The target was a probable 6-phosphogluconolactonase from a flowering plant: MIMMVAVWPSASHSEALNRTFMADPVPIVPSHVHSINDSVSAEQAADDYEFVIRQLVRTRVISVSEISDCPKFDLILLGMGPDGQVASLFPNHSVLGENDEWVTFITDSPKPPPERITFTLPVINSASNVAVVATGVSKAEALHLAIDDVGPDSPSLPARMVQPTNGKLVWFLDKAASSKLDGAQFSN

The starting design was a 64-residue minibinder: MKLTREEYKNILKQMFPGLDSDDMEVYDFDTGDPTGEDALERFVDMVMDAVEEREERLAELEEE

Backbone model:
């Protein structure tokens, strides 16, 4: 049984809820899917979700990183926004510095809905495997800033901060999204 | 219960329909280069490798 997390940036409240879940990818038994509770405040939803993770750690469904003491997910799947957002971690938002919580909340998201919960960077970076999926030309500049060797004056995007400390990172990009990468052999 | 590779593939296609596109490319962060792999196949491999690693970890814990 694998604990897989899929987290996708969304333009709508309902899309955000549908794309954030923890699950074993085995034929889904409903009790193996852990979705965000959207009927309570963001703060309570974050607390409830962290409580679920603590139970999964207690029952050894999720292991613990020996480096960070964070829950160590087997695989975290991320989308990316045109601004370099991953999960609900936005550029220049103080949530990027949250190092004490596994799951936190914000109430001032720059994109609707304003209330969000999110995994923190320590949890994402504690995973065994992270995959980032991005498509479309609207993602191309952010991907350049996230992946390529950019100068010190370039903005540090959340997607660039995804660097598993003892894990693997893979990017799944279409040609439009990869069109500004230094390593791409885009038509010569 | 273990799923077959095809069962994983069908689930992942449903969750991430763009992965089956001919336009999808795989970039390995450690190399910084496109790998030339089929994206859906690489993603399925990644999931199944994680399954195998987890099963090995759990088997070791049971021996303790």
């Amino acid at each position: 049984m694998i604990m897989m997390v899929a987290v996708w940036p969304s333009a709508s409240h309902s899309e955000a809820l549908n794309r954030t879940f923890m699950a074993d990818p085995v034929p889904i038994v409903p009790s193996h899917v852990h979705s965000i509770n959207d009927s309570v405040s963001a703060e309570q939803a974050a607390d409830d979700y962290e409580f679920v993770i603590r139970q999964l750690v207690r029952t050894r469904v999720i292991s613990v990183s020996e480096i960070s003491d964070c829950p160590k997910f087997d695989l975290i799947l991320l989308g990316m926004g045109p601004d370099g957002q991953v999960a609900s971690l936005f550029p220049n938002h103080s949530v990027l510095g949250e190092n004490d919580e596994w799951v936190t909340f914000i109430t001032d998201s720059p994109k609707p809905p304003p209330e969000r919960i999110t995994f923190t960077l320590p949890v994402i970076n504690s995973a065994s495997n992270v995959a980032v999926v991005a498509t479309g030309v609207s993602k191309a500049e952010a991907l350049h800033l996230a992946i390529d060797d950019v100068g010190p004056d370039s903005p540090s995007l959340p997607a660039r901060m995804v660097q598993p400390t003892n894990g693997k990172l893979v990017w799944f990009l279409d040609k439009a999204a990869s069109s500004k990468l230094d390593g791409a052999q885009f038509s010569n | 219960m273990k799923l077959t590779r095809e069962e994983y593939k069908n689930i992942l296609k449903q969750m991430f329909p763009g992965l089956d596109s001919d336009d999808m490319e795989v970039y390995d962060f450690d190399t910084g280069d496109p790998t030339g792999e089929d994206a859906l196949e690489r993603f399925v491999d990644m999931v199944m490798d994680a399954v195998e690693e987890r099963e090995e970890r759990l088997a070791e814990l049971e021996e303790e």

The site centered on a target strand running from Lys168 to Asp174, along with neighboring strands and loops. The binder's first strand paired with it through backbone hydrogen bonds, from binder Glu25 to target Leu173 and from binder Tyr27 to target Trp171. The binder's second helix lay across the target's Phe172 and Leu77 and continued toward its Asp74 and N-terminus. All structures and outcomes here are a structural model's predictions, plausible but never checked by experiment.

Each candidate added mutations to the baseline, meaning the best design so far. The first combined L3V, R54I and L58F, which likely left complex formation about the same. Binder Arg54 had formed a salt bridge with target Asp74 and hydrogen bonds to the backbone of Met1 and Val61, whereas isoleucine only rested against Asp74. Binder Val3 lost the leucine's contacts, but in a shifted pose Phe58 and Arg57 both reached target Val61, perhaps compensating. The baseline stayed.

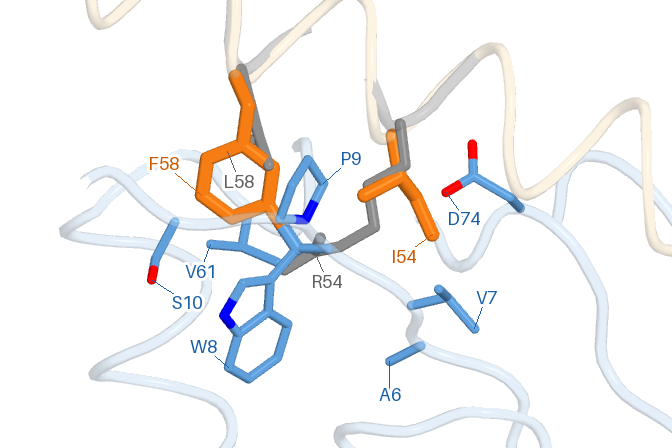
R54I and L58F near target Val61 and Asp74, with the old binder laid onto the new pose, old side chains in gray, new ones in orange and target residues in blue. In every panel, a dashed line is a polar contact in that particular model; some don't hold up in repeat predictions, and the text doesn't count them.

The binder carrying R54Y was predicted to outperform the baseline. Tyrosine gave up the salt bridge with target Asp74 but still lay against Met1 and hydrogen-bonded to its backbone. Meanwhile, binder Ala50 settled against Asp74, and binder Arg57 took over the bond to Val61. A rigid ring tipped with a hydroxyl may suit the target's N-terminus better than a flexible arginine does. This became the baseline.

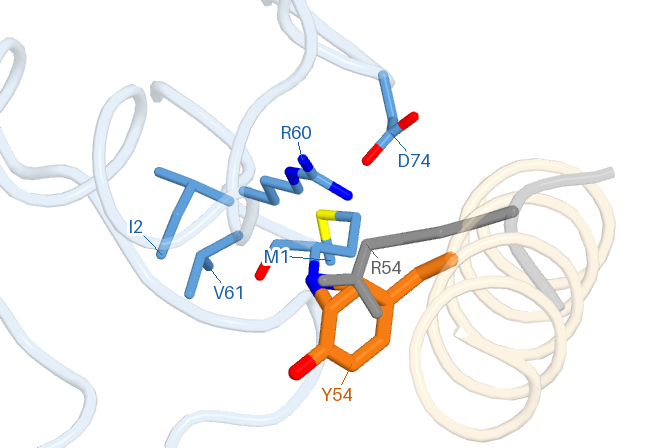
R54Y beside target Met1, Ile2, Val61 and Asp74.

Following A39S, V51K and L61I, the target was expected to be bound about as well as before. Binder position 39 still touched target Phe172, position 61 still touched Arg60, and position 51 had no lasting contact with either side chain. With so little changed, the baseline stood.

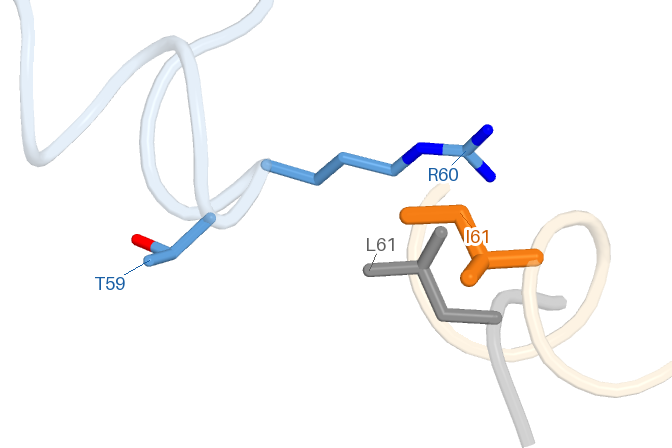
L61I next to target Thr59 and Arg60.

After L19D, Y54D and E64A, predicted binding was sharply reduced, and the candidate was dropped. The model could not place the binder reliably. Previously, binder Leu19 had leaned on target Phe172, Tyr54 had held Met1, and Glu64 had paired with Arg60. Negative charges beside an aromatic ring and near target Asp74 could both be costly, but the mutations' effects could not be separated.

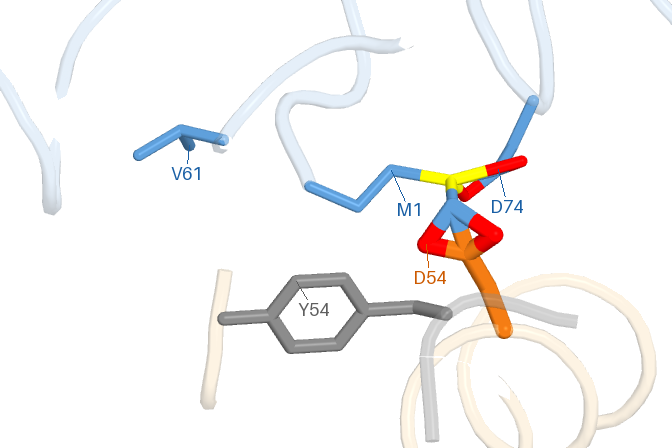
Y54D with target Met1, Val61 and Asp74.

Applied to the baseline, F16V, Y27T and A50H strongly disfavored binding in the model and were discarded. No trustworthy pose emerged. Two aromatic side chains had shrunk: binder Phe16, which had touched target Trp8 and Leu77, and Tyr27, which had touched Leu173, Ser178 and Leu181. Histidine also added bulk where alanine had sat against target Asp74. Any of these might have spoiled the fit.

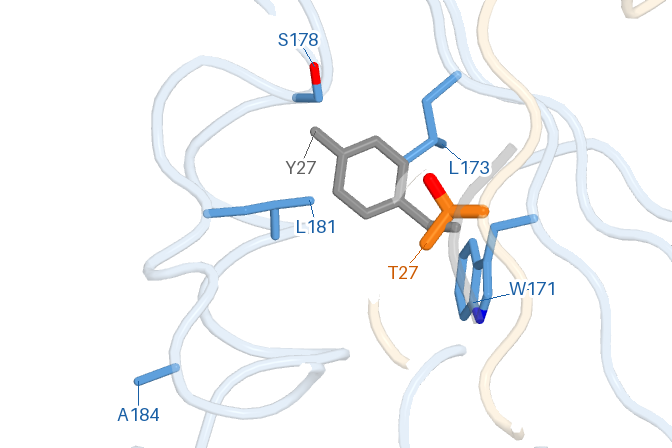
Y27T among target Trp171, Leu173, Ser178 and Leu181.

Under M1R, D23N and M24R, the binder's computed affinity fell steeply, so none was kept. Binder position 1 stayed out of contact, and Asn23 preserved the backbone bond to target Lys175. The conspicuous loss was binder Met24, which had nestled among target Thr135, Phe172, Leu173 and Asp174. Arginine only grazed the latter two, and the pose moved. A charged group probably fitted this niche poorly, though M24R was not tested alone.

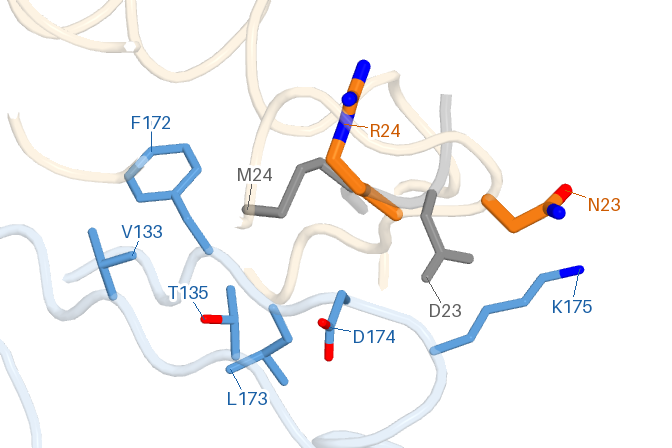
D23N and M24R near target Thr135, Phe172, Leu173, Asp174 and Lys175.

N10E likely had little effect on complex formation. This position in the binder's first helix made no consistent target contact as asparagine or glutamate, and the baseline remained.

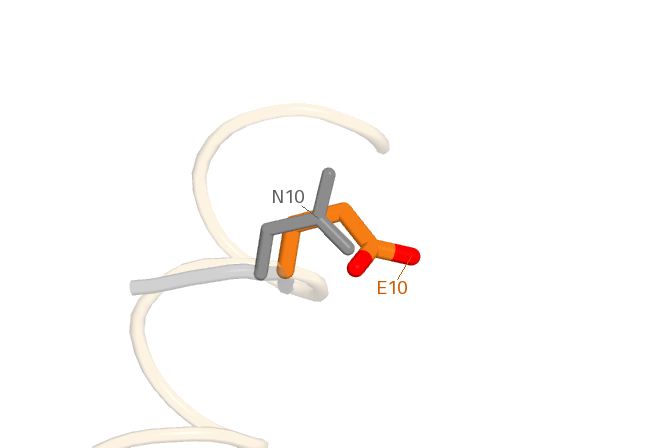
N10E, with no target residue close enough to be drawn.

With V26A, the binder roughly matched the baseline in predicted binding and did not replace it. Alanine still reached target Phe172, suggesting that valine's extra methyl groups were dispensable. Nearby, binder Tyr27 lost touch with target Ser178 and Leu181, and binder Phe29 traded Leu169 for Ile147, at no evident net cost.

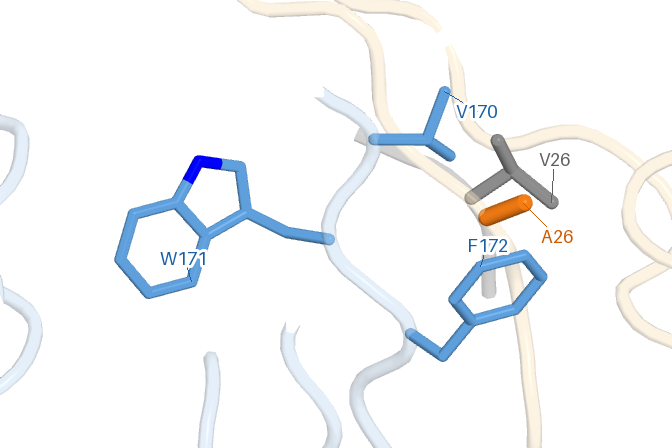
V26A beside target Val170, Trp171 and Phe172.

Following Y27Q, D33E and A39Y, the target was expected to be bound far less well, and the baseline held. Binder Gln27 kept only the contact with target Leu173, losing the backbone bond to Trp171 that helped join the two strands. Glu33 made no lasting contact. Binder Tyr39 touched target Phe172 while binder Leu19 and Met24 lost it, so crowding and weaker strand pairing were both plausible causes.

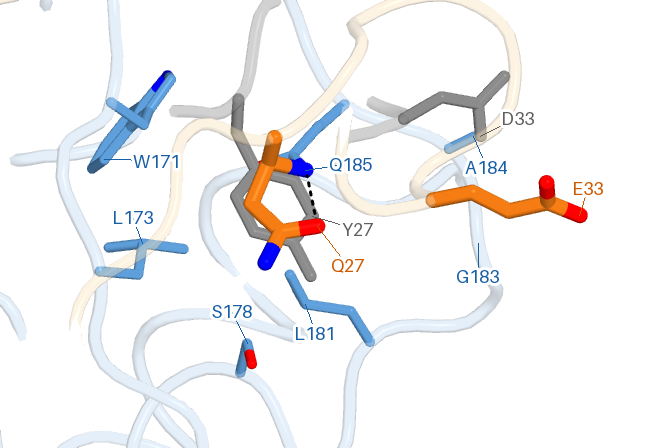
Y27Q and D33E near target Trp171, Leu173, Leu181 and Gly183.

After L19S, modelled binding was reduced, and leucine was retained. Serine no longer reached target Phe172, and as the pose shifted, binder Ala39 lost that ring too. New contacts with target Val133 and Leu75 evidently did not make up for this. A hydrophobic side chain seemed preferable here, consistent with the earlier candidate containing L19D.

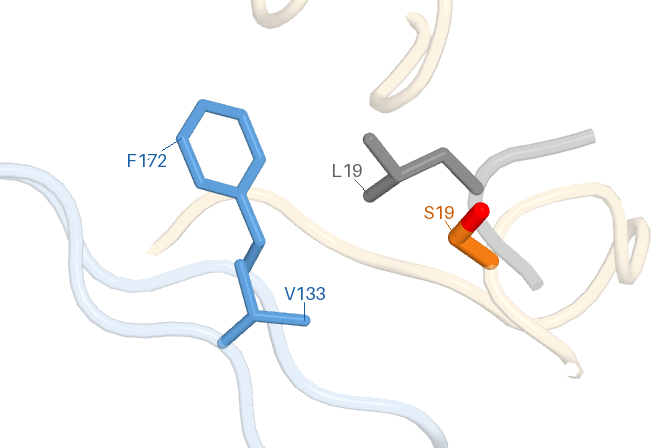
L19S with target Val133 and Phe172.

Applied to the baseline, F29A was predicted to favor binding. Binder Phe29 had touched target Gln163 and Leu169, and alanine kept only Leu169. Those contacts alone did not explain the gain, although removing the ring may have let the end of the binder's strand sit more comfortably. F29A joined the baseline.

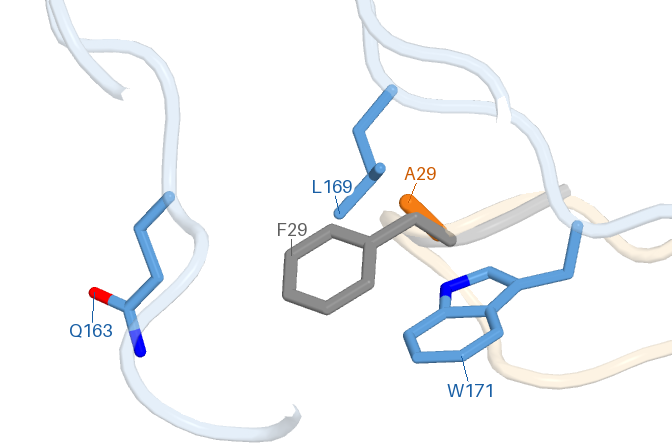
F29A beside target Gln163, Leu169 and Trp171.

Under Q14S, P34Y and E53P, computed affinity moved upward. Binder Pro34 had touched only target Gly183, while tyrosine spread across Leu181, Gly183 and Ala184, a largely nonpolar patch suited to a ring. Ser14 remained out of contact, and Pro53 merely brushed target Asp74. The pose also shifted, moving binder Tyr27 from target Leu173 and Ser178 onto Ile147 and Trp171, and taking binder Leu19 off Phe172. Tyr34 offered the most obvious explanation, but it was never isolated. All three mutations were carried forward.

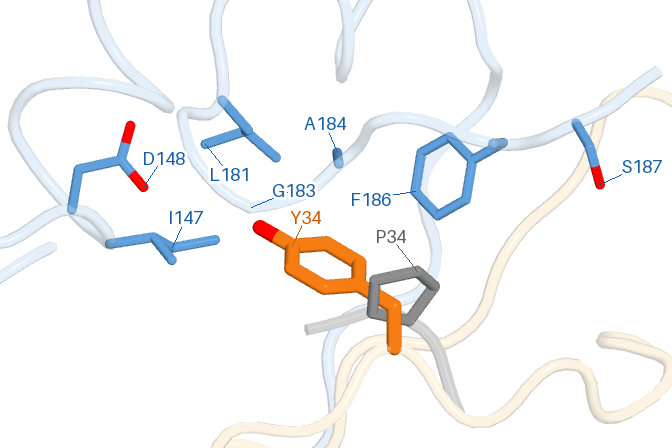
P34Y near target Ile147, Leu181, Gly183 and Ala184.

D22Y, A29S and R42A together likely disfavored complex formation. Binder Ser29 kept alanine's backbone bond to target Leu169 and added a hydrogen bond to Trp171, while Tyr22 found no partner. However, shortening binder Arg42 removed most of its contact with target Phe172, and binder Asp30 let go of Lys168 and Leu169. The losses apparently outweighed the new bond, and the baseline was kept.

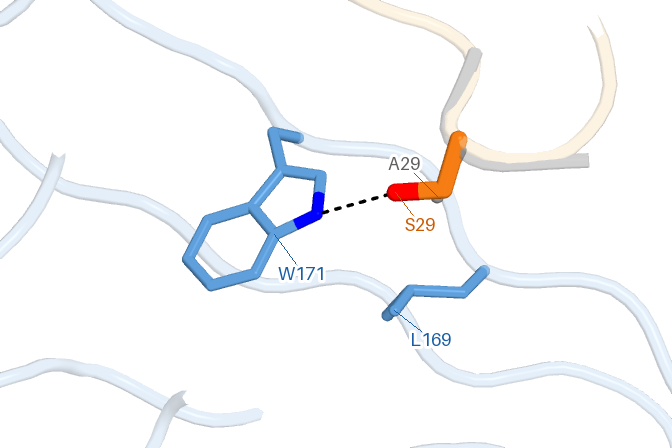
A29S next to target Leu169 and Trp171.

The binder carrying D28P, F43I and Y54W underperformed the baseline in predicted binding and was set aside. Binder Ile43 still touched target Leu77 and Phe172 but, unlike phenylalanine, missed Ala131 and Val133. Binder Trp54 lay against target Ile2 and Met3 without the hydrogen bond to Met1. Pro28 hardly touched the target, though proline can distort a strand, and the pose moved. Each mutation could have contributed.

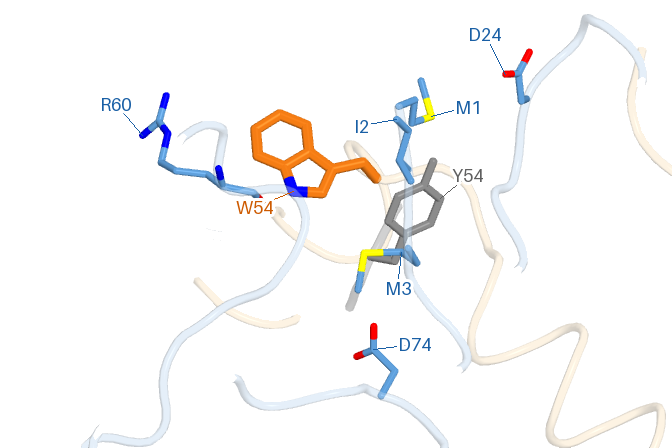
Y54W among target Met1, Ile2, Met3 and Asp74.

Following E7Q, the target was expected to be bound much as before. Neither side chain at this first-helix position engaged the target steadily, so the lost charge seemed unimportant. The baseline was unchanged.

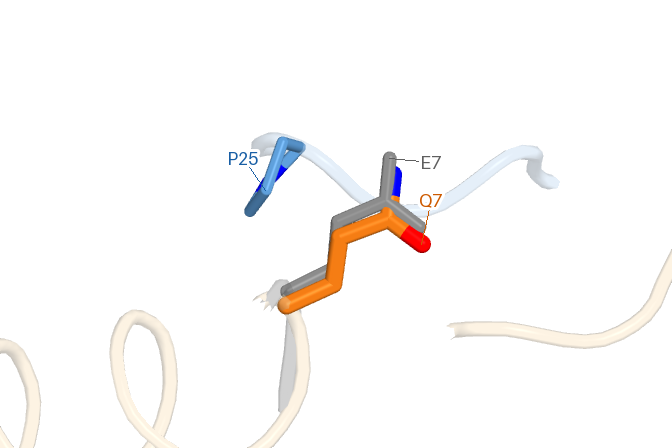
E7Q near target Pro25.

After E25I, modelled binding was essentially unaltered, and glutamate stayed. The binder's side chain exchanged contact with target Phe186 for Leu173 and Ser178, while its backbone bond to Leu173 survived. Strand pairing uses main-chain atoms, which may explain why such different side chains served equally well.

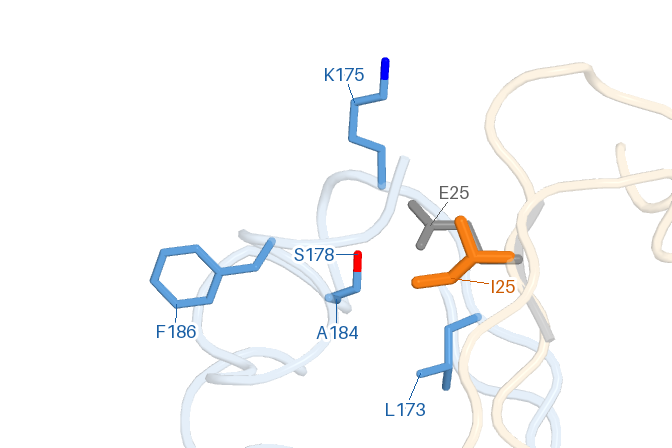
E25I with target Leu173, Ser178 and Phe186.

Applied to the baseline, M24Y, M46Y and Y54M were predicted to disfavor binding and were not adopted. Binder Tyr24 touched only target Asp174, leaving the rest of methionine's niche. Binder Tyr46 gained hydrogen bonds to target Asn129 and the Val130 backbone but lost Leu75 and Phe172, while Met54 lacked the bond to Met1. Flexible methionines may follow the surface at positions 24 and 46 better than rigid rings, though the combination left this uncertain.

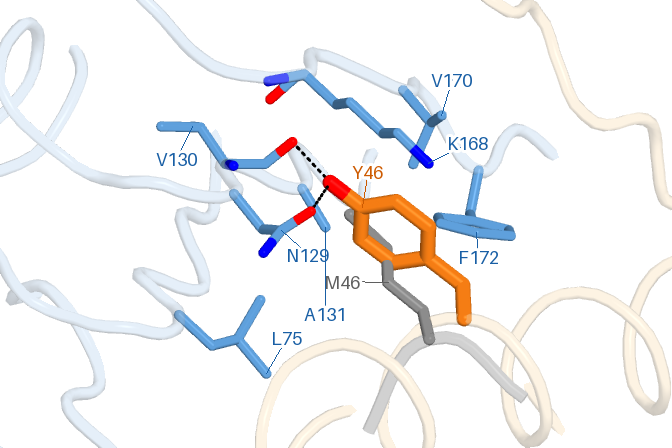
M46Y among target Leu75, Asn129, Val130, Ala131, Val170 and Phe172.

Under A50L, computed affinity dropped sharply. Leucine kept the contact with target Asp74 and added Ile2, but the pose shifted, and distant contacts broke: binder Phe16 left target Val133, Asp30 left Lys168, and Tyr34 left Leu181. Other contacts formed without rescuing it. The helix probably passed too close to the target for a large side chain, which would also fit the candidate containing A50H. Alanine was retained.

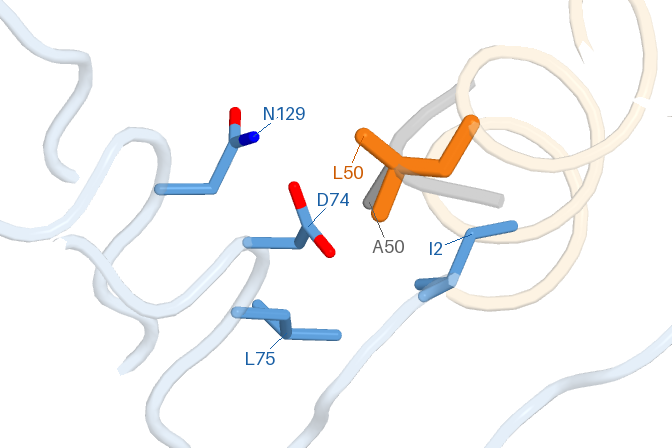
A50L beside target Ile2, Asp74, Leu75 and Asn129.

The best design overall carried Q14S, F29A, P34Y, E53P and R54Y. It was predicted to bind far better than the start, with a confidently modelled interface: MKLTREEYKNILKSMFPGLDSDDMEVYDADTGDYTGEDALERFVDMVMDAVEPYEERLAELEEE

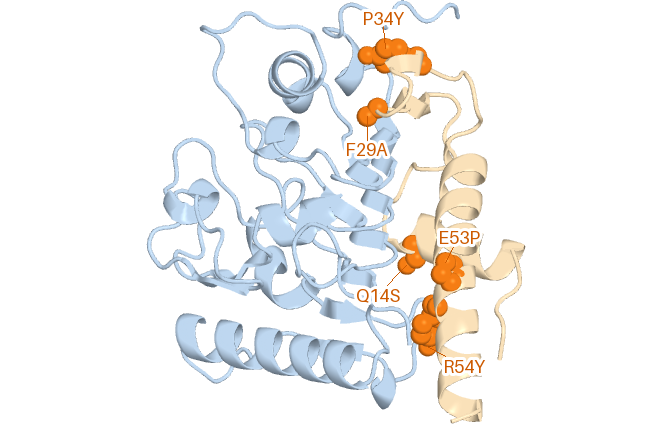
The whole final complex, with the target in pale blue, the binder in pale orange and side chains that differ from the start as orange spheres.

For this target, the predictions favor a binder that pairs its backbone with target Leu169, Trp171, Leu173 and Lys175, through binder positions 29, 27, 25 and 23. Side chains at 25 and 26 had some freedom, and alanine beat phenylalanine at 29. Around that strand, they favor hydrophobic cover for target Phe172 and its neighbors, supplied by binder Met24, Phe43, Met46 and the long stem of Arg42, with Phe16 on target Leu77 and Val133. Binder Tyr27 suited target Ile147 and Trp171, and Tyr34 suited the patch around Leu181. Support for these side chains came from combined mutations, so their individual importance is less certain.

Along the second helix, single mutations favored a small residue at binder position 50 and tyrosine at 54, hydrogen-bonded to target Met1, while binder Arg57 paired with target Asp74. The predictions argue against bulk at 50 and a small polar residue at 19, and more tentatively against replacing Met24 or Tyr27. Added contacts did not reliably help, especially when existing ones were displaced.